# Mutating an antibody Fv against a YCII-related protein

The starting design is an antibody Fv of 227 residues, modelled against a YCII-related domain-containing protein from core chlorophytes. The target sequence may represent just one domain of that protein.

Target: MASAAAAPPPTKYFLLEYKYVPDILEKRGPFRAAHIEGAKKQAEAGKMVLGGAFGESPEGALFVFRDTTAEEVEKFVQADPYVQNGLVPSWKIKPYAVVVGPHA

Starting design: VH: EVQLVESGGGLVQPGGSLRLSCAASGFTISFRFIHWVRQSPGKGLEWVARIYPSNGNARYADSVKGRFTISADTSKNTAYLQMNSLRAEDTAIYYCSRFPSPRNDSDDYWGQGTLVTVSS VL: DIQMTQSPILLSASVGDRVTITCRASQDIYDVLAWYQQRTNGSPRLLIYSASSLYSGVPSRFSGSRSGTDFTLTISSLQPEDIADYYCQQGYGALYTFGAGTKVEIK

Folding the sequences together gives this model.
């Protein structure tokens, strides 16, 4: 009877994508410092490999988490002042398989 | 096990007030959205309010804005719905819920509901 | 103010039938839509999240799909235990709206 502890689980990554409201630049001011600080704490804890905005306006944000669970990523999302104040109408959390790069 | 238990429902006259409680066990409410959703025979399910208990950030449906207040006491692991200026159309079963849906498959938990009847 | 128009209100079908319930959103909500089941005297239960993703423990005969602002819940082979009310729910932004519901019966 082999135990689960005999084989360490592979590193788990999660992709978190935000969709921003179209007027995010106009609205984010009161919340941006706390939003950035929350992401920085995750990075300092080794839980966030990469985080940034994409698109011209920007359209959204993409975050790569490691050594975590979907539930823990959801807690990050719900703590985010951008989410709490309606600046992120949609987000997705997906398992992410890293096959190339310094984190593979 | 995760449980949400609503209490405080009852019969109240129009214009009256009532406070509902949602006692949580099996998890800490501080860092999760807690919702109130109500259900009446003529309207089905209707979302009422949401709170993030750690900082008190709250959102309300237009139908209750100005009359209802959602709050939480994290030391008691309990959320509340203070209902003022009650109307007959507020008659419903009130559910407390921890749902992240429709966004991902973490944490869909609902209480059994508490009945509020607003009638003279 | 996002409205969800759900149809049909009442659906009668036989065991084994493929049944389809639809919701239309009044504006683009992307895939931020869930489907709930509620049996008589029960609390709501999540079936589908993100328009098409099956919630843990839900039978694989349930599926969801999206075409623009039109969303569909499908039960590929209706079972007796699927007698219930079904609701769509949007959560785009910090506000939430349910459809009016569909009662599913077996004939």
């Amino acid at each position: 009877m082999a135990s689960a502890a005999a084989a360490p689980p592979p590193t788990k990554y999660f992709l978190l994508e935000y969709k921003y409201v179209p007027d995010i630049l106009e609205k984010r001011g009161p919340f941006r410092a706390a939003h950035i600080e929350g992401a920085k704490k995750q990075a300092e804890a080794g839980k966030m490999v990469l985080g940034g905005a994409f698109g011209e306006s920007p359209e959204g944000a993409l975050f790569v988490f490691r050594d975590t669970t979907a539930e823990e990523v959801e807690k990050f999302v719900q703590a985010d002042p951008y989410v709490q104040n309606g600046l992120v109408p949609s987000w997705k959390i997906k398992p992410y398989a890293v096959v190339v790069g310094p984190h593979a | 096990e995760v449980q949400l238990v609503e209490s405080g429902g009852g019969l109240v006259q129009p214009g009256g007030s009532l406070r509902l409680s949602c006692a949580a066990s099996g998890f800490t409410i501080s860092f999760r959205f807690i919702h109130w959703v109500r259900q009446s025979p003529g309207k089905g399910l209707e979302w009422v309010a949401r709170i993030y208990p750690s900082n008190g950030n709250a959102r309300y449906a237009d139908s209750v804005k100005g009359r209802f207040t959602i709050s939480a006491d994290t030391s008691k692991n309990t959320a509340y719905l203070q209902m003022n200026s009650l109307r007959a159309e507020d008659t419903a079963i009130y559910y407390c819920s921890r749902f992240p849906s429709p966004r991902n498959d973490s944490d869909d938990y609902w209480g059994q509901g508490t009945l509020v009847t607003v009638s003279s | 103010d996002i409205q969800m128009t759900q149809s049909p209100i009442l659906l009668s079908a036989s065991v084994g039938d493929r049944v389809t319930i639809t919701c239309r959103a009044s504006q683009d909500i992307y895939d931020v839509l869930a489907w709930y089941q509620q049996r008589t005297n029960g609390s709501p239960r999540l079936l589908i999240y993100s328009a098409s993703s099956l919630y843990s423990g839900v039978p694989s005969r349930f599926s969801g799909s999206r075409s623009g602002t039109d969303f569909t819940l499908t039960i590929s082979s209706l079972q007796p235990e699927d007698i219930a009310d079904y609701y769509c729910q949007q959560g785009y932004g910090a506000l939430y709206t349910f459809g009016a519901g569909t009662k599913v019966e077996i004939k």

Every structure and outcome here reflects a computed picture of the interface, with nothing measured at the bench. H: and L: mark the binder's heavy and light chains, and residues without a prefix belong to the target. Numbering runs sequentially along each chain and follows no antibody scheme.

The heavy chain covers a helical patch. H:F33 and H:Y52 rest against Q78, Q84 and their neighbours, while H:R50, H:N55, H:N57 and H:R59 gather around Q84 and N85. In CDR-H3, H:R103 lies against W91, H:N104 hydrogen-bonds to E74, and H:D107 sits near E71, which is also negative. The light chain takes the adjoining loop and strands: L:Y30 meets K19, L:D31 forms a salt bridge with K92, L:V32 touches S90, and L:Y92 and L:G93 engage P89.

## Variant 1: L:A94V

With L:A94V, predicted affinity increases over the starting design. The alanine in CDR-L3 only grazes G86, whereas the branched valine brushes the stretch from V83 to G86. It may fill spare room at the end of the helix, although these contacts are light and H:R50 loses its hydrogen bond to the Q84 backbone. The mutation is carried forward, and this variant becomes the running best.

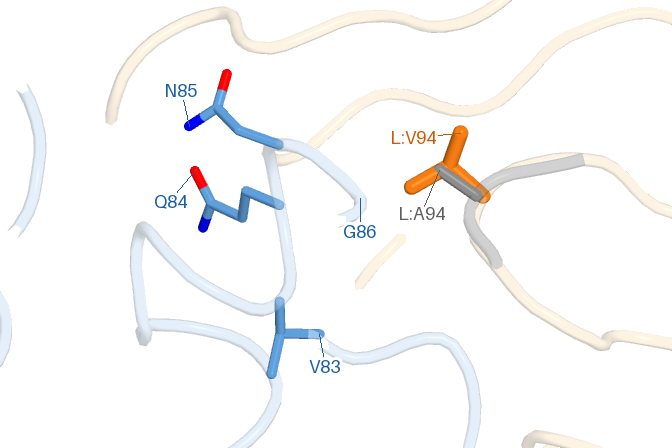
L:A94V beside target V83, Q84, N85 and G86, with the old side chain gray, the new one orange and the target residues blue. In every panel, a dashed line is a polar contact in that particular model; the text counts only contacts that most of the models share.

## Variant 2: H:F33W

H:F33W makes predicted binding much weaker. In the running best, this CDR-H1 phenylalanine lies against Q78 and Q84 and hydrogen-bonds to Q78 through its backbone. The tryptophan variant cannot be placed reliably on the target, so its contacts are unknown. Its double ring may be too large for the site, and phenylalanine stays.

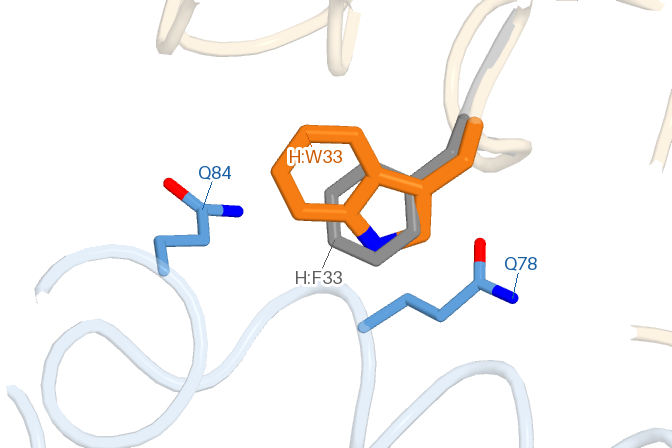
H:F33W laid onto the earlier design's pose, near target Q78 and Q84.

## Variant 3: H:N57L + L:Y92L

Computed binding is about unchanged by H:N57L + L:Y92L. In CDR-H2, leucine settles against Q84, where asparagine only skims Q84 and N85. In CDR-L3, leucine keeps the tyrosine's contact with P89 but gives up S90. A small gain may offset a small loss, or both mutations may be neutral. Neither is kept.

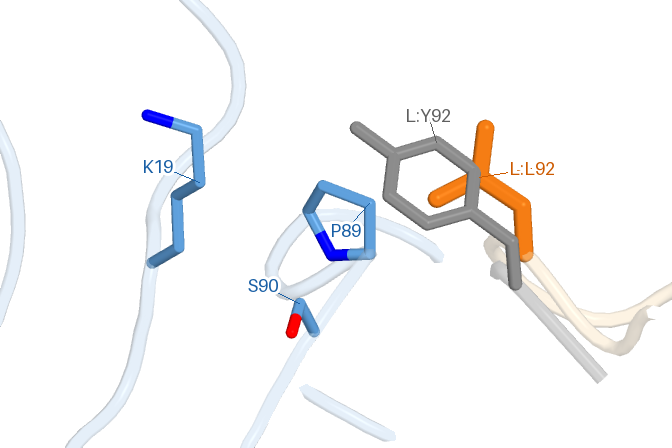
L:Y92L with target K19, P89 and S90.

## Variant 4: H:R103W + L:Y92L

The modelled interface deteriorates sharply with H:R103W + L:Y92L. Beforehand, H:R103 lies along W91 and hydrogen-bonds to the P89 backbone, while L:Y92 covers P89 and S90. Afterwards there is no dependable pose. A rigid indole could be a poor substitute for a long, flexible arginine, and L:Y92L is tolerated in the previous pairing, but H:R103W is not tested alone. Both are dropped.

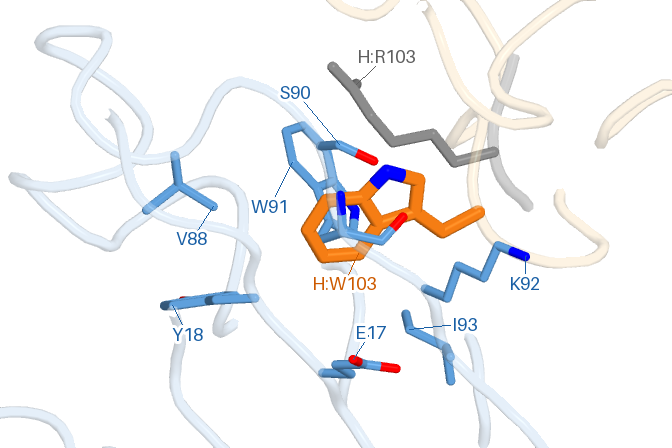
H:R103W laid onto the earlier design's pose, among target residues including S90, W91, K92 and I93.

## Variant 5: H:P102L + L:Y30D

H:P102L + L:Y30D brings a large increase in predicted affinity. In CDR-L1, the tyrosine touches and hydrogen-bonds to K19. Aspartate instead forms a salt bridge with that lysine, and also nestles against S90 and hydrogen-bonds to it. A short, negative side chain plausibly suits a spot offering both a positive charge and a hydroxyl. Elsewhere, H:R50 regains its bond to the Q84 backbone.

Neither proline nor leucine at H:102 touches the target consistently, but removing a proline could change how CDR-H3 bends, so the gain belongs to the pair. Both join L:A94V in the running best.

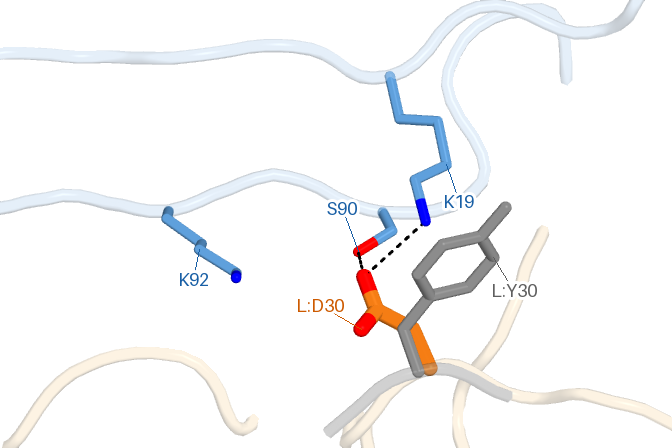
L:Y30D with target K19, S90 and K92.

## Variant 6: H:F33L + L:G93I

Computed binding goes down steeply for H:F33L + L:G93I. The mutations remove the aromatic ring beside Q78 and Q84 and add bulk where the L:G93 backbone hydrogen-bonds to that of P89. No trustworthy pose emerges, and either change could be responsible. The running best stands.

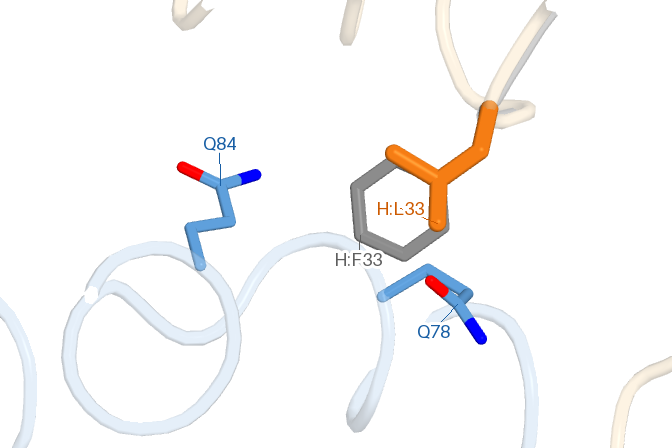
H:F33L near target Q78 and Q84.

## Variant 7: L:G93A

L:G93A alone gives weaker predicted binding. The backbone hydrogen bond to P89 disappears, alanine finds no lasting contact, and neighbouring L:Y92 comes away from S90. Glycine permits close approaches and backbone angles that other residues disfavor, so even a methyl group may disturb this part of CDR-L3. Glycine is retained.

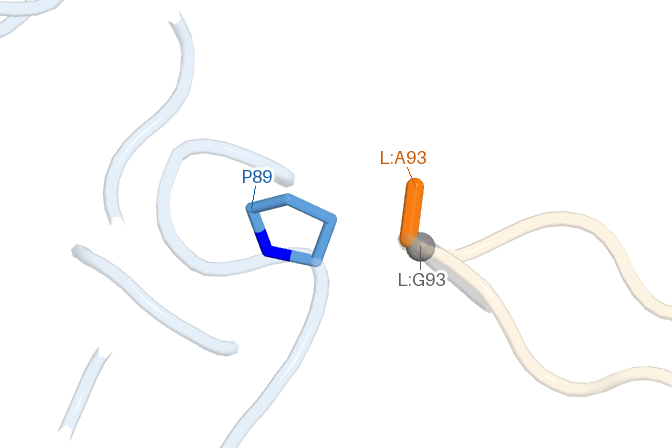
L:G93A beside target P89.

## Variant 8: H:F33Y

Predicted affinity decreases with H:F33Y. Tyrosine preserves the phenylalanine's contacts with Q78 and Q84 and adds a hydrogen bond to the Q78 backbone, so the contacts do not explain the decline. One possibility is that fitting the hydroxyl in, and stripping away its water, costs more than the bond returns. The mutation is not kept.

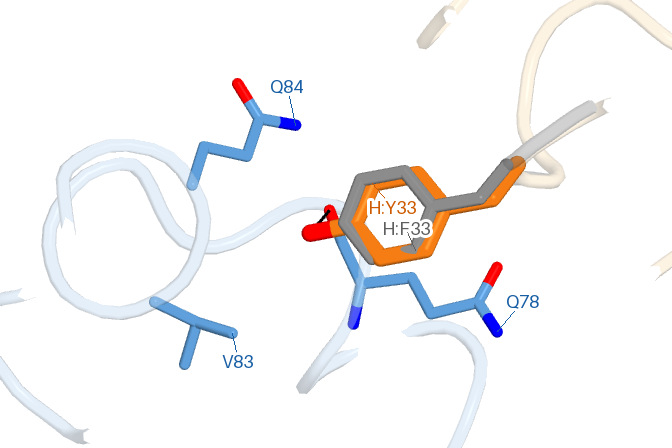
H:F33Y with target Q78, V83 and Q84.

## Variant 9: H:S101R + H:S106H

Under H:S101R + H:S106H, the modelled interface deteriorates. H:S101 hydrogen-bonds to E74 and touches W91. Arginine touches both but forms neither that bond nor a salt bridge, and histidine at H:106 loses the serine's faint contact with E74.

The changes spread. H:L102 now meets E74, H:R103 leaves W91, H:N104 loses its bond to E74, and the K19 salt bridge passes from L:D30 to L:D28. The larger side chains seem to unsettle the fit of CDR-H3, and both are discarded.

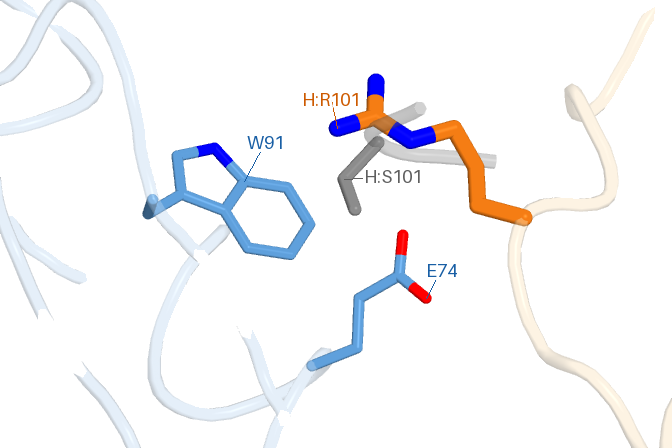
H:S101R near target E74 and W91, with the old binder laid onto the new pose.

## Variant 10: H:N57E + H:S106T

Predicted binding is far weaker with H:N57E + H:S106T. In the running best, H:N57 rests on Q84 and H:S106 just reaches E74. The mutations add a negative charge at the first site and a branch at the second, but the variant's placement is too uncertain to reveal a cause. Neither goes forward.

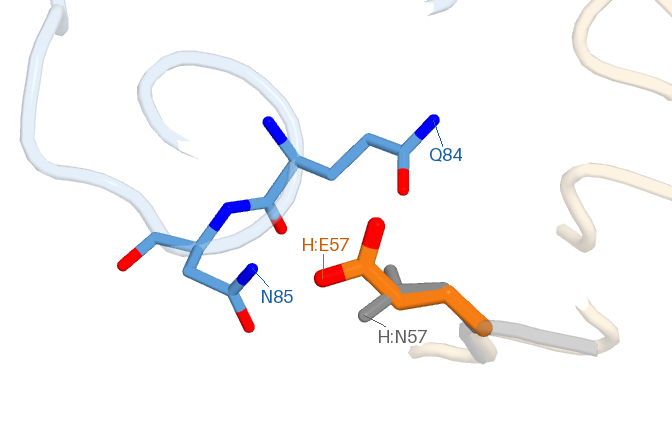
H:N57E laid onto the earlier design's pose, near target Q84 and N85.

## Variant 11: H:F33T + H:R59Q

H:F33T + H:R59Q sends computed binding down by a wide margin. Threonine hydrogen-bonds to Q78 but lacks the ring's packing against Q78 and Q84. Glutamine at H:59 only grazes Q84, where arginine bonds to the backbone. H:R32 also loses contact with K75 and H:N104 its bond to E74, while L:V94 gains packing against N85. Together, the shorter side chains appear to loosen the hold on the helical patch, and they are set aside.

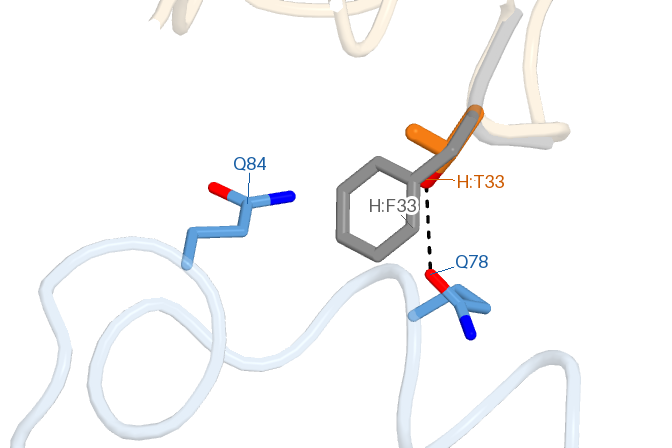
H:F33T with target Q78 and Q84.

## Variant 12: H:R32H

Predicted affinity holds roughly steady with H:R32H. Histidine keeps the arginine's contact with K75 but loses its salt bridge to E71. Meanwhile, H:D107 is no longer close to E71, and H:N104 gains contact with I93. Less repulsion and extra packing may balance the lost bridge. The running best keeps arginine.

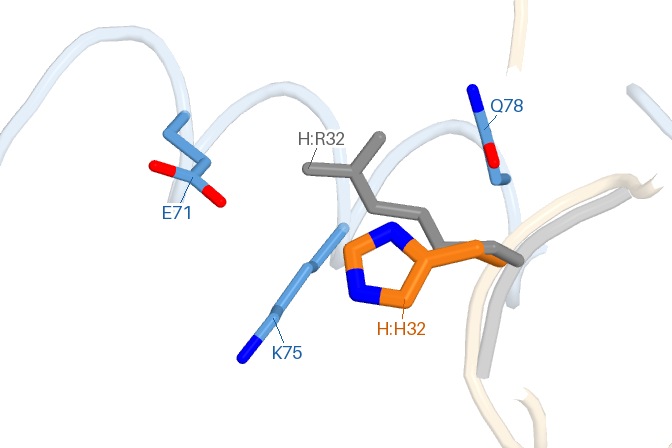
H:R32H with target E71, K75 and Q78.

## Variant 13: H:F31E

H:F31E leaves computed binding about where it is. Phenylalanine only skims K75 and Q78, whereas glutamate lies against K75 and forms a salt bridge with it. Such a bridge may add little at the rim of an interface, where water already stabilizes both charges. The mutation is not adopted.

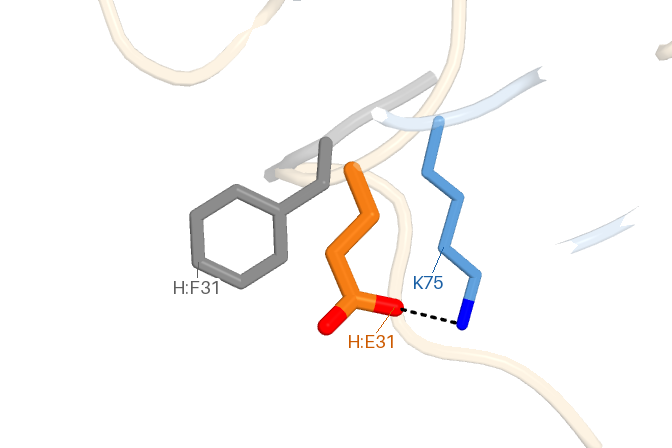
H:F31E beside target K75.

## Variant 14: H:R32S + L:D30Y

With H:R32S + L:D30Y, predicted affinity decreases greatly. Serine gives up the arginine's salt bridge to E71 and its contact with K75, and merely brushes Q78. The restored tyrosine at L:30 touches K19 but lacks the aspartate's salt bridge and its hold on S90. New contacts from H:R59 to N85 and H:N104 to I93 evidently do not compensate. The result fits a useful role for L:D30, although the second mutation prevents a clean attribution. Neither is kept.

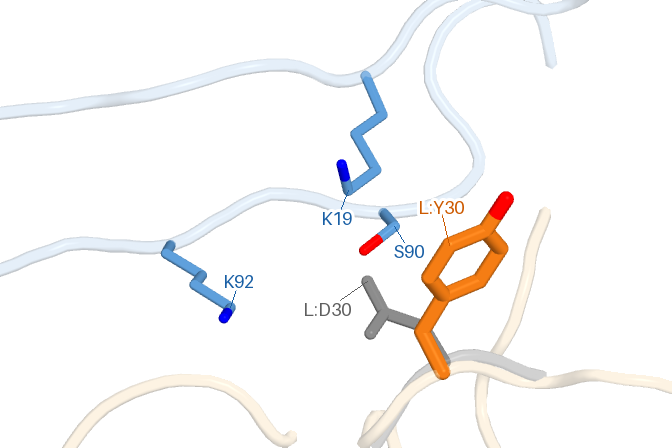
L:D30Y with target K19, S90 and K92.

## Variant 15: H:Y52L + L:G93L

For H:Y52L + L:G93L, the modelled interface deteriorates severely. H:Y52 otherwise spreads across Q78, A79 and Q84, and L:G93 bonds to the P89 backbone. The variant has no reliable pose. Since alanine is already unfavorable at L:93, leucine plausibly is too, but the effects of the two mutations cannot be separated. The running best is unchanged.

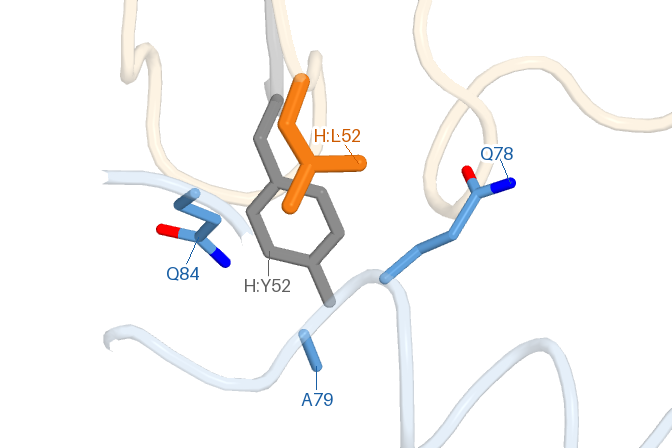
H:Y52L near target Q78, A79 and Q84.

## Variant 16: H:R103K + L:V32A

Predicted binding is much the same after H:R103K + L:V32A. Lysine loses the arginine's packing on W91 and its bond to that backbone, and only grazes E74 and I93. Alanine retains a trace of the valine's contact with S90. H:N104 loses its bond to E74, L:D28 replaces L:D30 in the K19 salt bridge, and L:D31 comes against K92. These light-chain gains may offset the losses, though the contacts give no clear explanation. The pair is not carried forward.

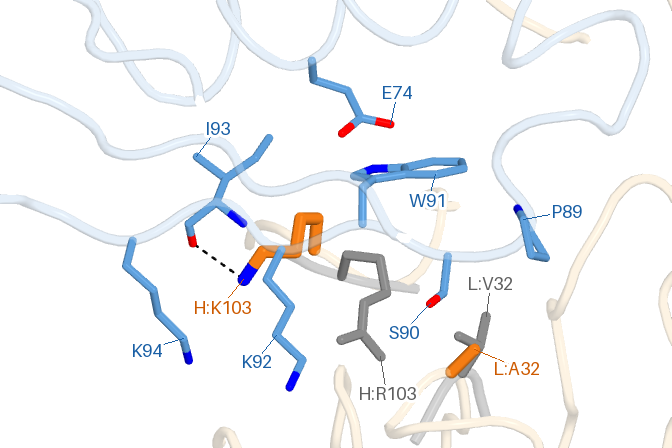
H:R103K + L:V32A among target residues including E74, S90, W91, K92 and I93.

## The overall best design

Variant 5, carrying L:A94V + H:P102L + L:Y30D, is the overall best. Its predicted binding is much stronger than that of the starting design, and its interface is modelled with confidence.

Final design: VH: EVQLVESGGGLVQPGGSLRLSCAASGFTISFRFIHWVRQSPGKGLEWVARIYPSNGNARYADSVKGRFTISADTSKNTAYLQMNSLRAEDTAIYYCSRFPSLRNDSDDYWGQGTLVTVSS VL: DIQMTQSPILLSASVGDRVTITCRASQDIDDVLAWYQQRTNGSPRLLIYSASSLYSGVPSRFSGSRSGTDFTLTISSLQPEDIADYYCQQGYGVLYTFGAGTKVEIK

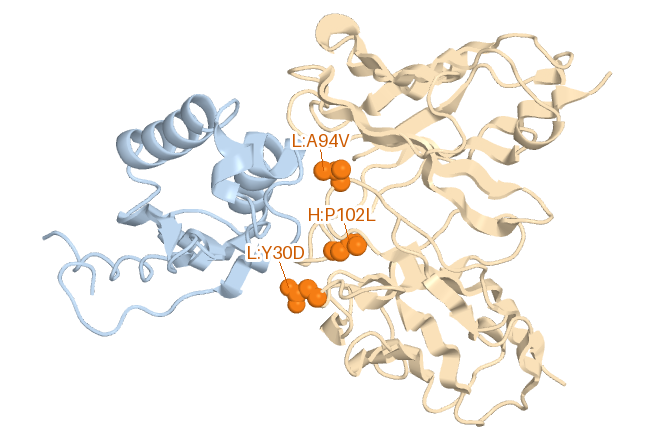
The whole final complex, with the target pale blue, the binder pale orange and the side chains from L:A94V + H:P102L + L:Y30D as orange spheres.

## What this target wants from a binder

On the helical patch around Q78 and Q84, the predictions favor aromatic packing from H:F33 and H:Y52, bordered by hydrogen bonds from H:R50, H:N55 and H:R59. The evidence is clearest at H:33, where phenylalanine outperforms both tyrosine and tryptophan. Near E74 and W91, the favored CDR-H3 has small polar residues at H:101, H:104 and H:106 and a long, positive one at H:103.

On the light chain, the predictions favor glycine at L:93 against the P89 backbone, and valine over alanine at L:94. They also favor aspartate at L:30, facing K19 and S90, when it comes together with leucine at H:102.

The modelled interface is more forgiving at H:31 and H:32, where glutamate gains a salt bridge and histidine loses one with little net effect. The clearest things to avoid are a side chain at L:93 and a larger ring at H:33. Paired mutations also caution against shrinking H:33 or H:52, and against adding bulk at H:101, H:103 or H:106.